Editing a nanobody against a Bacillales MaoC-like protein

The target is a MaoC-like domain-containing protein from Bacillales, and the sequence used here may be just one domain of it. The site combines a largely helical surface with an adjoining beta strand whose backbone is available for hydrogen bonding.

Target sequence: MSQRILVTTEAIHQYADASKDMAPIHLIEDAAIKAGYKRPVAHGMYIMGLAQSLYLQEHPSHWISTFQMKFHKPLFVDTVAIFNFEYSYGSIQVTVTEDCGEVVASGTFDVIEVTL

Starting nanobody (VHH): EVQLVESGGGVVQPGGSLRLSCAASGFTFGVSFMYWYRQAAGIERELIASIFFNFPPRYVKSVKGRFTISRDNSENTMYLQMNSLRAEDTGLYYCAKVESPFDGGFYLLRYNKLYWGQGTLVTVSS

Structure prediction before any mutation:
């Protein structure tokens, strides 16, 4: 299963305000460039939450019991992220790629099926 | 450090409404994974609703359409609006917060490792 999501400047500013993580590398182009990035970078926890939300929308009877994610590269704001979910060895694997095909994050969740 | 205090429980007739509150402190409220649970006598606590940031809230089938989870980040308070209450909704209602671990290059959420409030009692009696 694959879903394409544009990670927008507006979403990241809303997340920064709610999380109180206002580090300029997420918000200000010049600060990101000064830190060695091409553009502002998305918060890792926002991407993790987005992955969870996308999965659960397609699986209304599932709840997540554990979820972990490792970030390999920054995901730049105003970039399309592609979320791929695969079942493997009793857990769900998620891979987040940029539109150009590079893997930026990978993770796993265990799920509980709730019938009633 | 982490504190969750529920309030708003009470006695109500079937078909009635109540609004529960969970006052929170000791963590960054607006982006924490938070839940409402309930527990009837002699039964394990059951998860009923969850909320995280601006993503769609989730509900178990037994309350979907009747209960609404929400939060007010300026007041550090999560709410549960309960409408069309039934006798089977009777129980102790808890708010809960997922432990938010940050560990170098890993982000790990353990939804079975929760901070709990002390609960507020809801009684639906005819």
């Amino acid at each position: 299963m694959s879903q394409r999501i544009l990670v927008t400047t507006e979403a990241i500013h809303q997340y920064a305000d709610a999380s109180k993580d206002m580090a300029p590398i997420h918000l200000i182009e010049d600060a990101a460039i000064k830190a060695g990035y091409k553009r502002p970078v998305a918060h890792g926890m926002y991407i993790m939450g987005l992955a969870q939300s996308l999965y659960l929308q397609e699986h209304p009877s599932h709840w997540i019991s554990t979820f972990q994610m490792k970030f390999h590269k920054p995901l730049f704001v105003d970039t399309v992220a592609i979320f791929n979910f695969e079942y493997s060895y009793g857990s769900i694997q998620v891979t987040v790629t940029e539109d150009c095909g590079e893997v930026v994050a990978s993770g796993t969740f265990d799920v509980i099926e709730v019938t009633l | 450090e982490v504190q969750l205090v529920e309030s708003g429980g009470g006695v109500v007739q079937p078909g009635g409404s109540l609004r529960l509150s969970c006052a929170a402190s000791g963590f960054t409220f607006g982006v924490s994974f938070m839940y409402w649970y309930r527990q009837a006598a002699g039964i394990e606590r059951e998860l009923i609703a969850s909320i995280f940031f601006n993503f769609p809230p989730r509900y178990v089938k037994s309350v979907k359409g009747r209960f609404t989870i929400s939060r007010d980040n300026s007041e550090n308070t999560m709410y549960l609006q309960m409408n069309s209450l039934r006798a089977e909704d009777t129980g102790l209602y808890y708010c809960a917060k997922v432990e938010s671990p940050f560990d170098g290059g890993f982000y790990l959420l353990r939804y079975n490792k929760l901070y709990w409030g002390q609960g507020t009692l809801v009684t639906v009696s005819s």

Every structure and binding outcome below is computed, and none has been measured. Numbering runs sequentially along each chain and follows no antibody scheme.

At the start, the binder's CDR1 and CDR2 cover the helices, CDR2 and the framework meet target Trp63, and CDR3 runs alongside the strand. Each candidate is made from the parent, meaning the best design so far, and is compared with it. Edits carry forward only when a candidate becomes the parent.

The first candidate is F55Y/F106P/L109E/Y111N. Binder Phe55 rests on target Tyr46, Gly49, Leu50 and Ser53, and Phe106 on target Lys70. Binder Leu109 and Tyr111 pair with the strand's backbone while their side chains reach target Met48 and Gln52, respectively. Predicted affinity falls sharply, and the nanobody cannot be placed reliably. A charge beside Met48 or a proline near the paired segment could be responsible, but the edits cannot be separated.

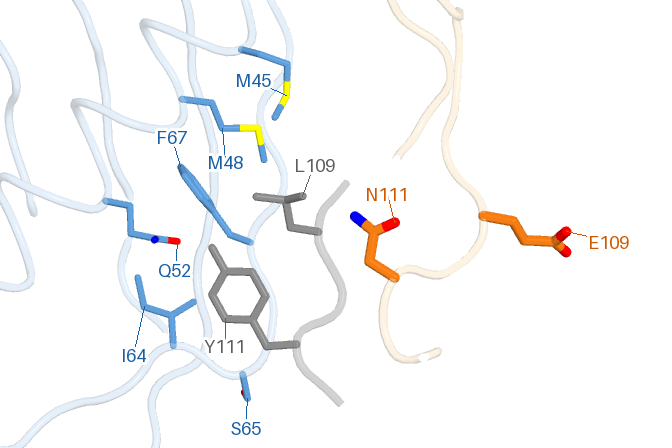
Y111N and L109E overlaid on the parent's pose near target Met48, Gln52 and Ser65, with old side chains gray, new ones orange and target residues blue. These views use one predicted model apiece and draw its polar contacts as dashes; the text goes by what most predictions agree on, which may be fewer bonds.

Next comes F106L/R110S. Binder Phe106 lies against target Lys70, while Arg110 only grazes target Ser65. The pair is expected to reduce affinity. Leu106 still reaches Lys70 and Ser110 has no lasting contact, a small difference that does not clearly explain the loss.

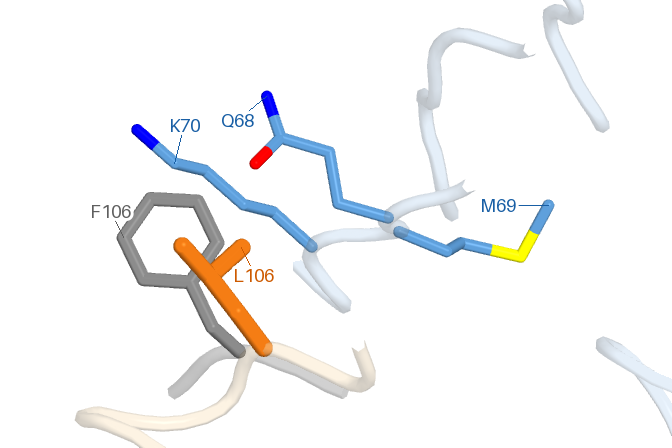
F106L beside target Gln68, Met69 and Lys70.

F53I changes a CDR2 ring that nestles among target Gln14, Tyr15, Ala18 and Tyr46. This single edit is predicted to be very harmful, and no dependable binding geometry emerges. Isoleucine is also hydrophobic, so this helical patch probably needs the reach and flat shape of the ring.

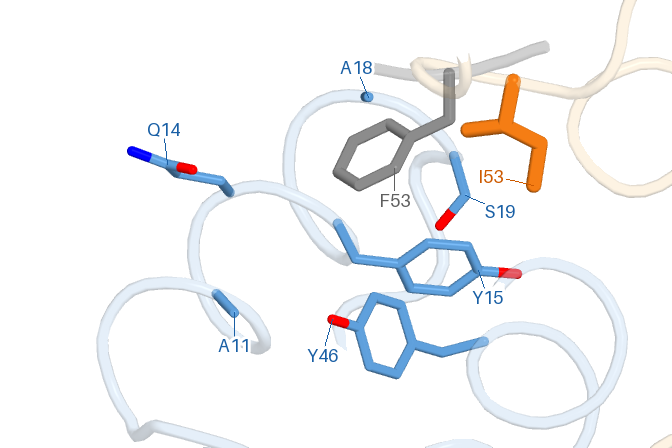
F53I among target Gln14, Tyr15, Ala18 and Tyr46.

V31F/F53V/N54L/F106W replaces the same ring and binder Phe106, along with Val31, which touches target Tyr15, Ala18 and Ser19, and Asn54, which skims target Gln14. Predicted binding is greatly reduced, with no trustworthy complex to inspect. Losing Phe53 may be enough, given the previous candidate, though the other edits could contribute.

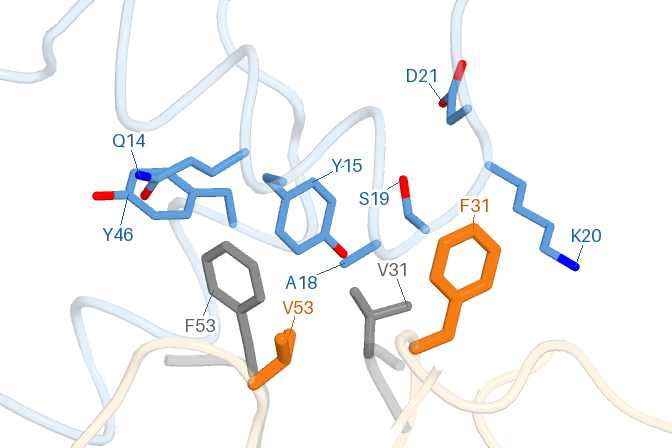
V31F and F53V overlaid on the parent's pose near target Tyr15, Ala18, Ser19 and Tyr46.

S50N/R58G alters two binder residues that touch target Trp63. Arg58 also lies along target Leu56 and hydrogen bonds to the backbone of Leu56, Pro60 and His62. This candidate is expected to be a much weaker binder, and its placement is uncertain. Glycine can supply neither the packing nor those side-chain bonds, a plausible cause, although Asn50 may share the blame.

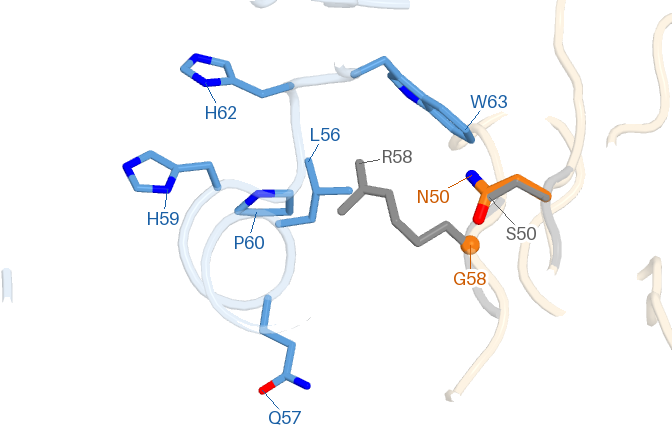
R58G and S50N overlaid on the parent's pose near target Leu56, Pro60, His62 and Trp63.

R58G/Y111F removes that arginine together with the hydroxyl of binder Tyr111, which hydrogen bonds to target Gln52. Predicted affinity drops steeply, again without a reliable pose. The edit shared with the last candidate casts suspicion on Gly58, without isolating it.

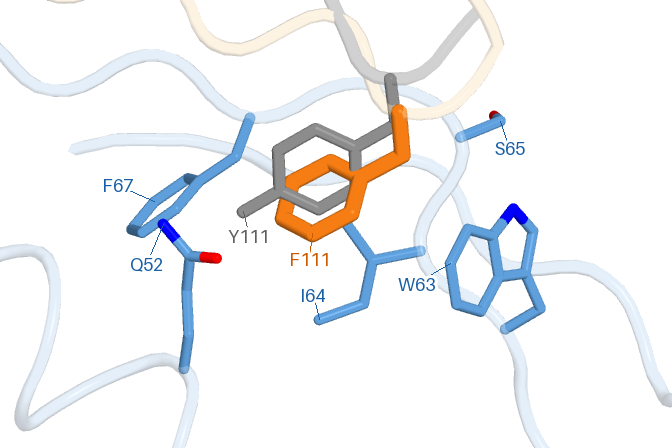
Y111F near target Gln52, Ile64 and Ser65.

In F52Y/F55V/R58V/F106Y, binder Phe52 and Phe55 start out covering the helix around target Gly49, Arg58 holds the backbone near target Pro60, and Phe106 meets target Lys70. The combination is predicted to be severely harmful. No credible contacts can be read, but short valines at 55 and 58 would probably leave much of the CDR2 footprint empty.

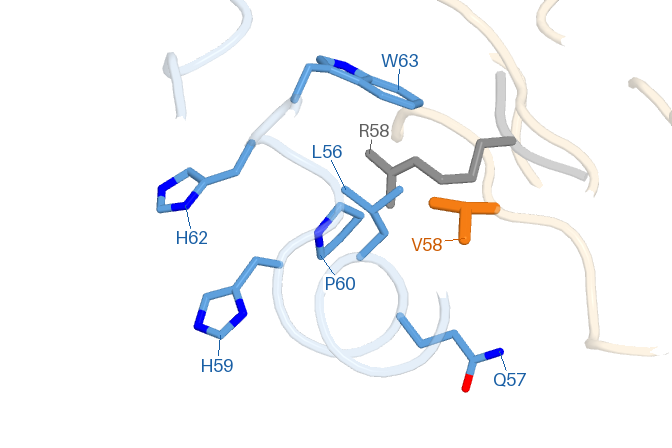
R58V beside target Leu56, Pro60, His62 and Trp63.

Y35F/R58K edits binder Tyr35, which brushes target Trp63, and Arg58 with its bonds to the target backbone. Predicted binding is improved, and this becomes the parent. Phe35 makes no steady contact. Lys58 still lies against target Leu56 and Trp63 and bonds to the backbone of His59, Pro60 and His62. Elsewhere, binder Phe33 gains target Met45 and Phe106 gains target Gln68. Lysine's amine may fit this cluster of carbonyls well, though either edit could account for the gain.

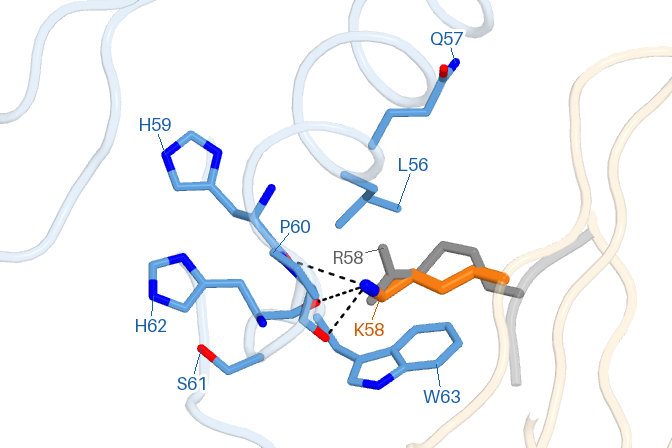
R58K beside target Leu56, His59, Pro60, His62 and Trp63.

G30D/Y107I/L108Y/L109S mostly concerns CDR3. Binder Tyr107 touches target Gly44, Met45, Met48 and Phe71, Leu108 touches Gln68, and Leu109 touches Met48 and Phe67. In CDR1, Gly30 just reaches target Ala18. The edits are expected to reduce affinity greatly, and the pose is unresolved. Serine at 109 may strip nonpolar cover from Met48, one of several possible causes.

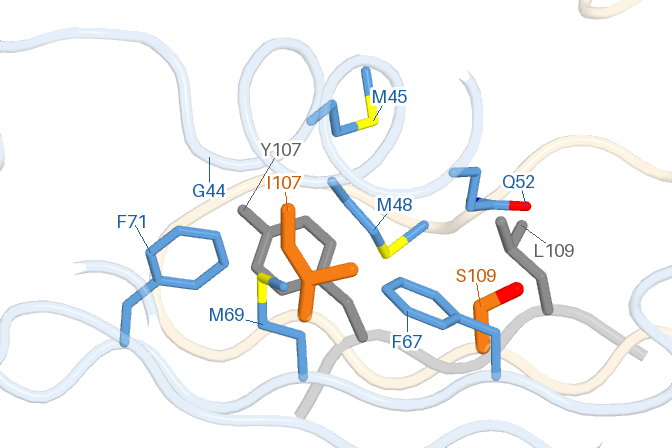
Y107I and L109S near target Met45, Met48, Phe67 and Phe71.

Y111F now appears alone, removing the binder hydroxyl that bonds to target Gln52. Predicted binding is essentially unchanged, so the parent stays. Phe111 keeps the contacts with target Ile64 and Ser65 and the backbone bond to Ser65, while binder Phe33 loses target Met45. The hydroxyl looks dispensable, which further implicates Gly58 in the earlier R58G/Y111F result.

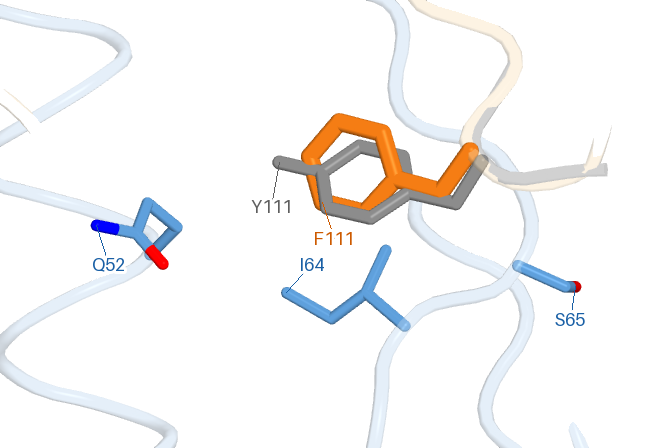
Y111F with target Gln52, Ile64 and Ser65.

S50M/F106N/Y107V/Y111F combines that edit with changes to binder Ser50, next to target Trp63, Phe106, next to Gln68, and Tyr107, over the patch around Met45 and Met48. Predicted affinity rises, and all four edits pass into the new parent. Met50 touches Trp63, Asn106 meets target Lys70, and Val107 retains both methionines and the backbone bond to target Met69. Phe111 sits as in the last candidate, and binder Phe33 again loses Met45. Methionine may cover the tryptophan better than serine does, but no single edit can be credited. Position 107 evidently can do without a ring here.

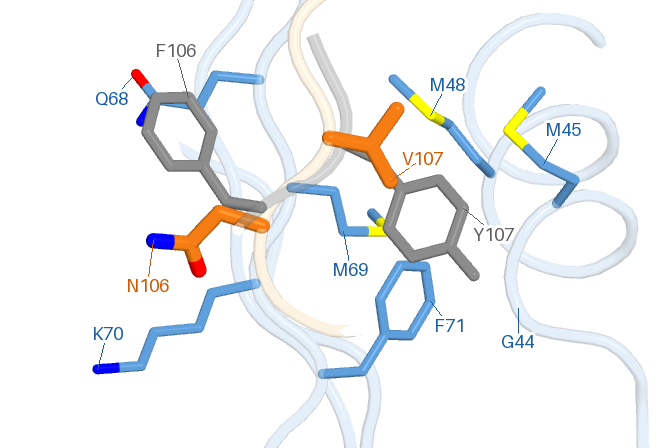
Y107V and F106N near target Met45, Met48, Met69 and Lys70.

The following candidate is G30Y/N54Q/L109Q/F111Y. Binder Gly30 and Asn54 lie at the fringes of target Ala18 and Gln14, Leu109 covers Met48, and Phe111 rests on Ile64 and Ser65. It is expected to be a far weaker binder. Yet Tyr30 now leans on Ala18, Gln54 hydrogen bonds to Gln14, and Gln109 and Tyr111 both bond to target Gln52 while staying paired with the strand. Binder Phe53 does lose Ala18. That loss, or the cost of burying a polar amide against Met48, may outweigh the added bonds.

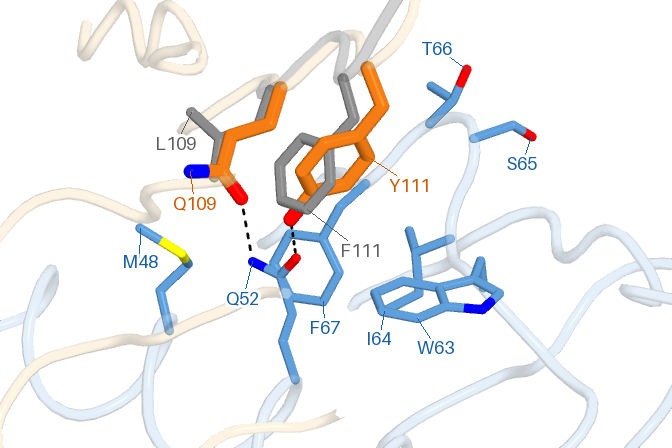
L109Q and F111Y near target Met48, Gln52, Ser65 and Phe67.

F33T/F53I/R110Q/F111M exchanges three binder rings: Phe33 on target Gln52, Phe53 in the patch around Tyr15, and Phe111 on Ile64 and Ser65. Binder Arg110 has only glancing contact with the strand. Predicted affinity falls a long way, and no convincing complex forms. F53I was predicted to be very damaging alone and probably contributes here.

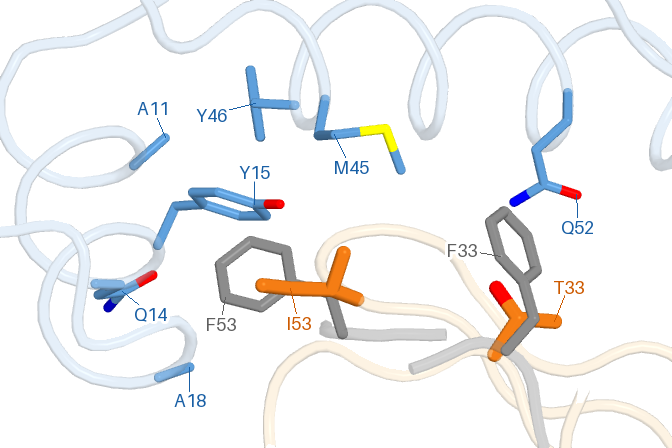
F53I and F33T overlaid on the parent's pose near target Tyr15, Ala18, Tyr46 and Gln52.

With F52V/L108E, the binder residues replaced are Phe52, over target Gly49, and Leu108, against target Gln68. The pair is predicted to be about harmless, but is not kept. Val52 only brushes target Gln52, while Glu108 maintains the Gln68 contact. Side chains alternate direction along a strand, so 108 probably faces away from the methionine patch, where a charge is easier to accommodate.

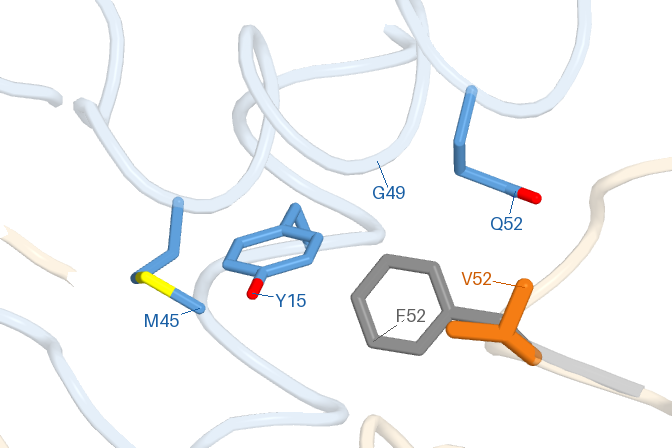
F52V near target Tyr15, Met45, Gly49 and Gln52.

S100D changes a CDR3 serine that has no persistent contact with the target. It is expected to enhance affinity and joins the parent. Asp100 has no such contact either, so the interface does not explain the gain. An effect on loop shape or overall charge is possible.

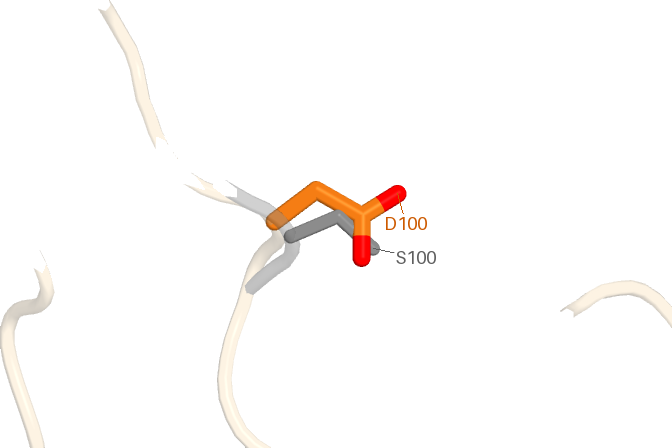
S100D, with no target residue close enough to be drawn.

P56E/Y59F/N106E/F111S edits binder Pro56, lightly touching target Ser53 and Gln57, Tyr59, lightly touching Trp63, Asn106 on Lys70, and Phe111 on Ile64 and Ser65. Predicted binding is heavily reduced. Glu106 forms a salt bridge with Lys70, but Ser111 hardly reaches Ser65, and the backbone bonds from binder 107, 109 and 111 disappear. Glu56 and Phe59 offer little or no contact, and binder Val60 loses Trp63. The ring at 111 may help seat CDR3 along the strand.

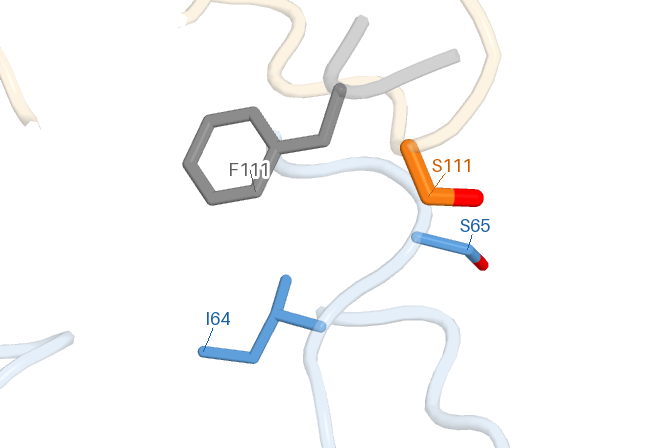
F111S beside target Ile64 and Ser65.

M50S/K58R restores two starting residues. Binder Met50 and Lys58 both touch target Trp63, and Lys58 bonds to the backbone of target Pro60 and His62. The reversal is predicted to be harmful. Ser50 and Arg58 keep those partners and binder Leu108 gains target Gln68, but Val60 loses Trp63 and Val107 loses target Met48. The methionine and lysine together may seat the nanobody more snugly.

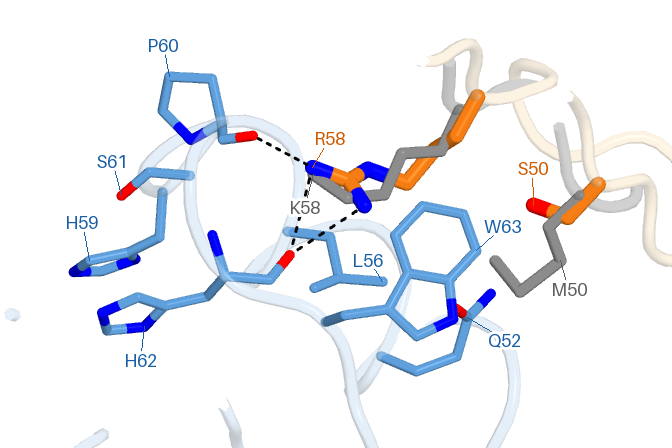
K58R and M50S near target Leu56, Pro60, His62 and Trp63.

K58R/F111Y reverts the same lysine along with binder Phe111, which rests on target Ile64 and Ser65. Predicted affinity falls. New hydrogen bonds link binder Arg58 to target Leu56, Tyr111 to Gln52 and Gly105 to Phe71, and target Trp63 gains binder Phe35 but again loses Val60. Since tyrosine and phenylalanine at 111 were about equal earlier, arginine is the likelier cause.

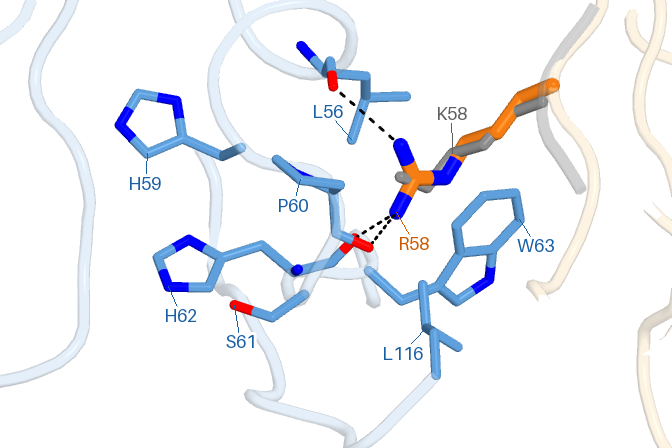
K58R near target Leu56, Pro60, His62 and Trp63.

The best design overall is the parent produced by S100D. It carries Y35F/S50M/R58K/S100D/F106N/Y107V/Y111F, has a confidently modelled interface, and is expected to be a much stronger binder than the starting nanobody.

Final sequence: EVQLVESGGGVVQPGGSLRLSCAASGFTFGVSFMFWYRQAAGIERELIAMIFFNFPPKYVKSVKGRFTISRDNSENTMYLQMNSLRAEDTGLYYCAKVEDPFDGGNVLLRFNKLYWGQGTLVTVSS

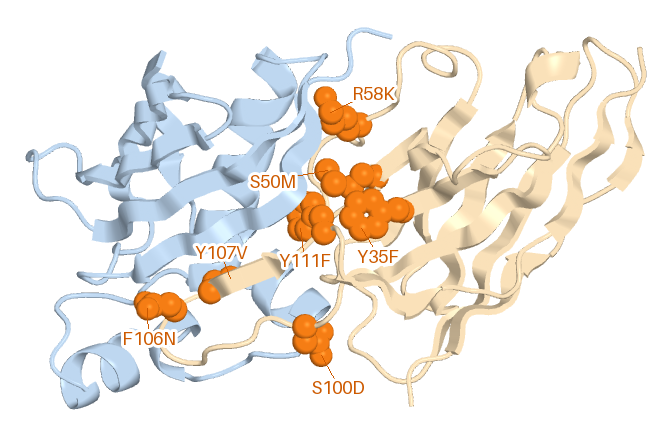
The whole final complex, with the target pale blue, the binder pale orange and side chains that differ from the start as orange spheres.

On the target's helices, the predictions favor aromatic cover from CDR2. The clearest case is binder Phe53 against target Tyr15 and Tyr46. Phe55 is worth keeping too, though it was only changed alongside other residues, while Phe52 appears replaceable. Around target Trp63, they favor binder Met50 with Lys58, whose long chain lies on the surface and delivers its amine to the backbone of target Pro60 and His62.

Along the strand, they favor backbone pairing from binder 107, 109 and 111 to target Met69, Phe67 and Ser65. That goes with nonpolar side chains at 107 and 109 over target Met48, where valine and leucine serve, and an aromatic ring at 111. Away from direct contact, aspartate is preferred to serine at binder 100. The changes to avoid, judging mostly from combined edits, are removing the ring at 53 or 111, cutting 58 down to a short side chain, and making 109 polar. Extra hydrogen bonds or a salt bridge do not rescue predicted affinity in the candidates that give up this nonpolar fit or backbone pairing.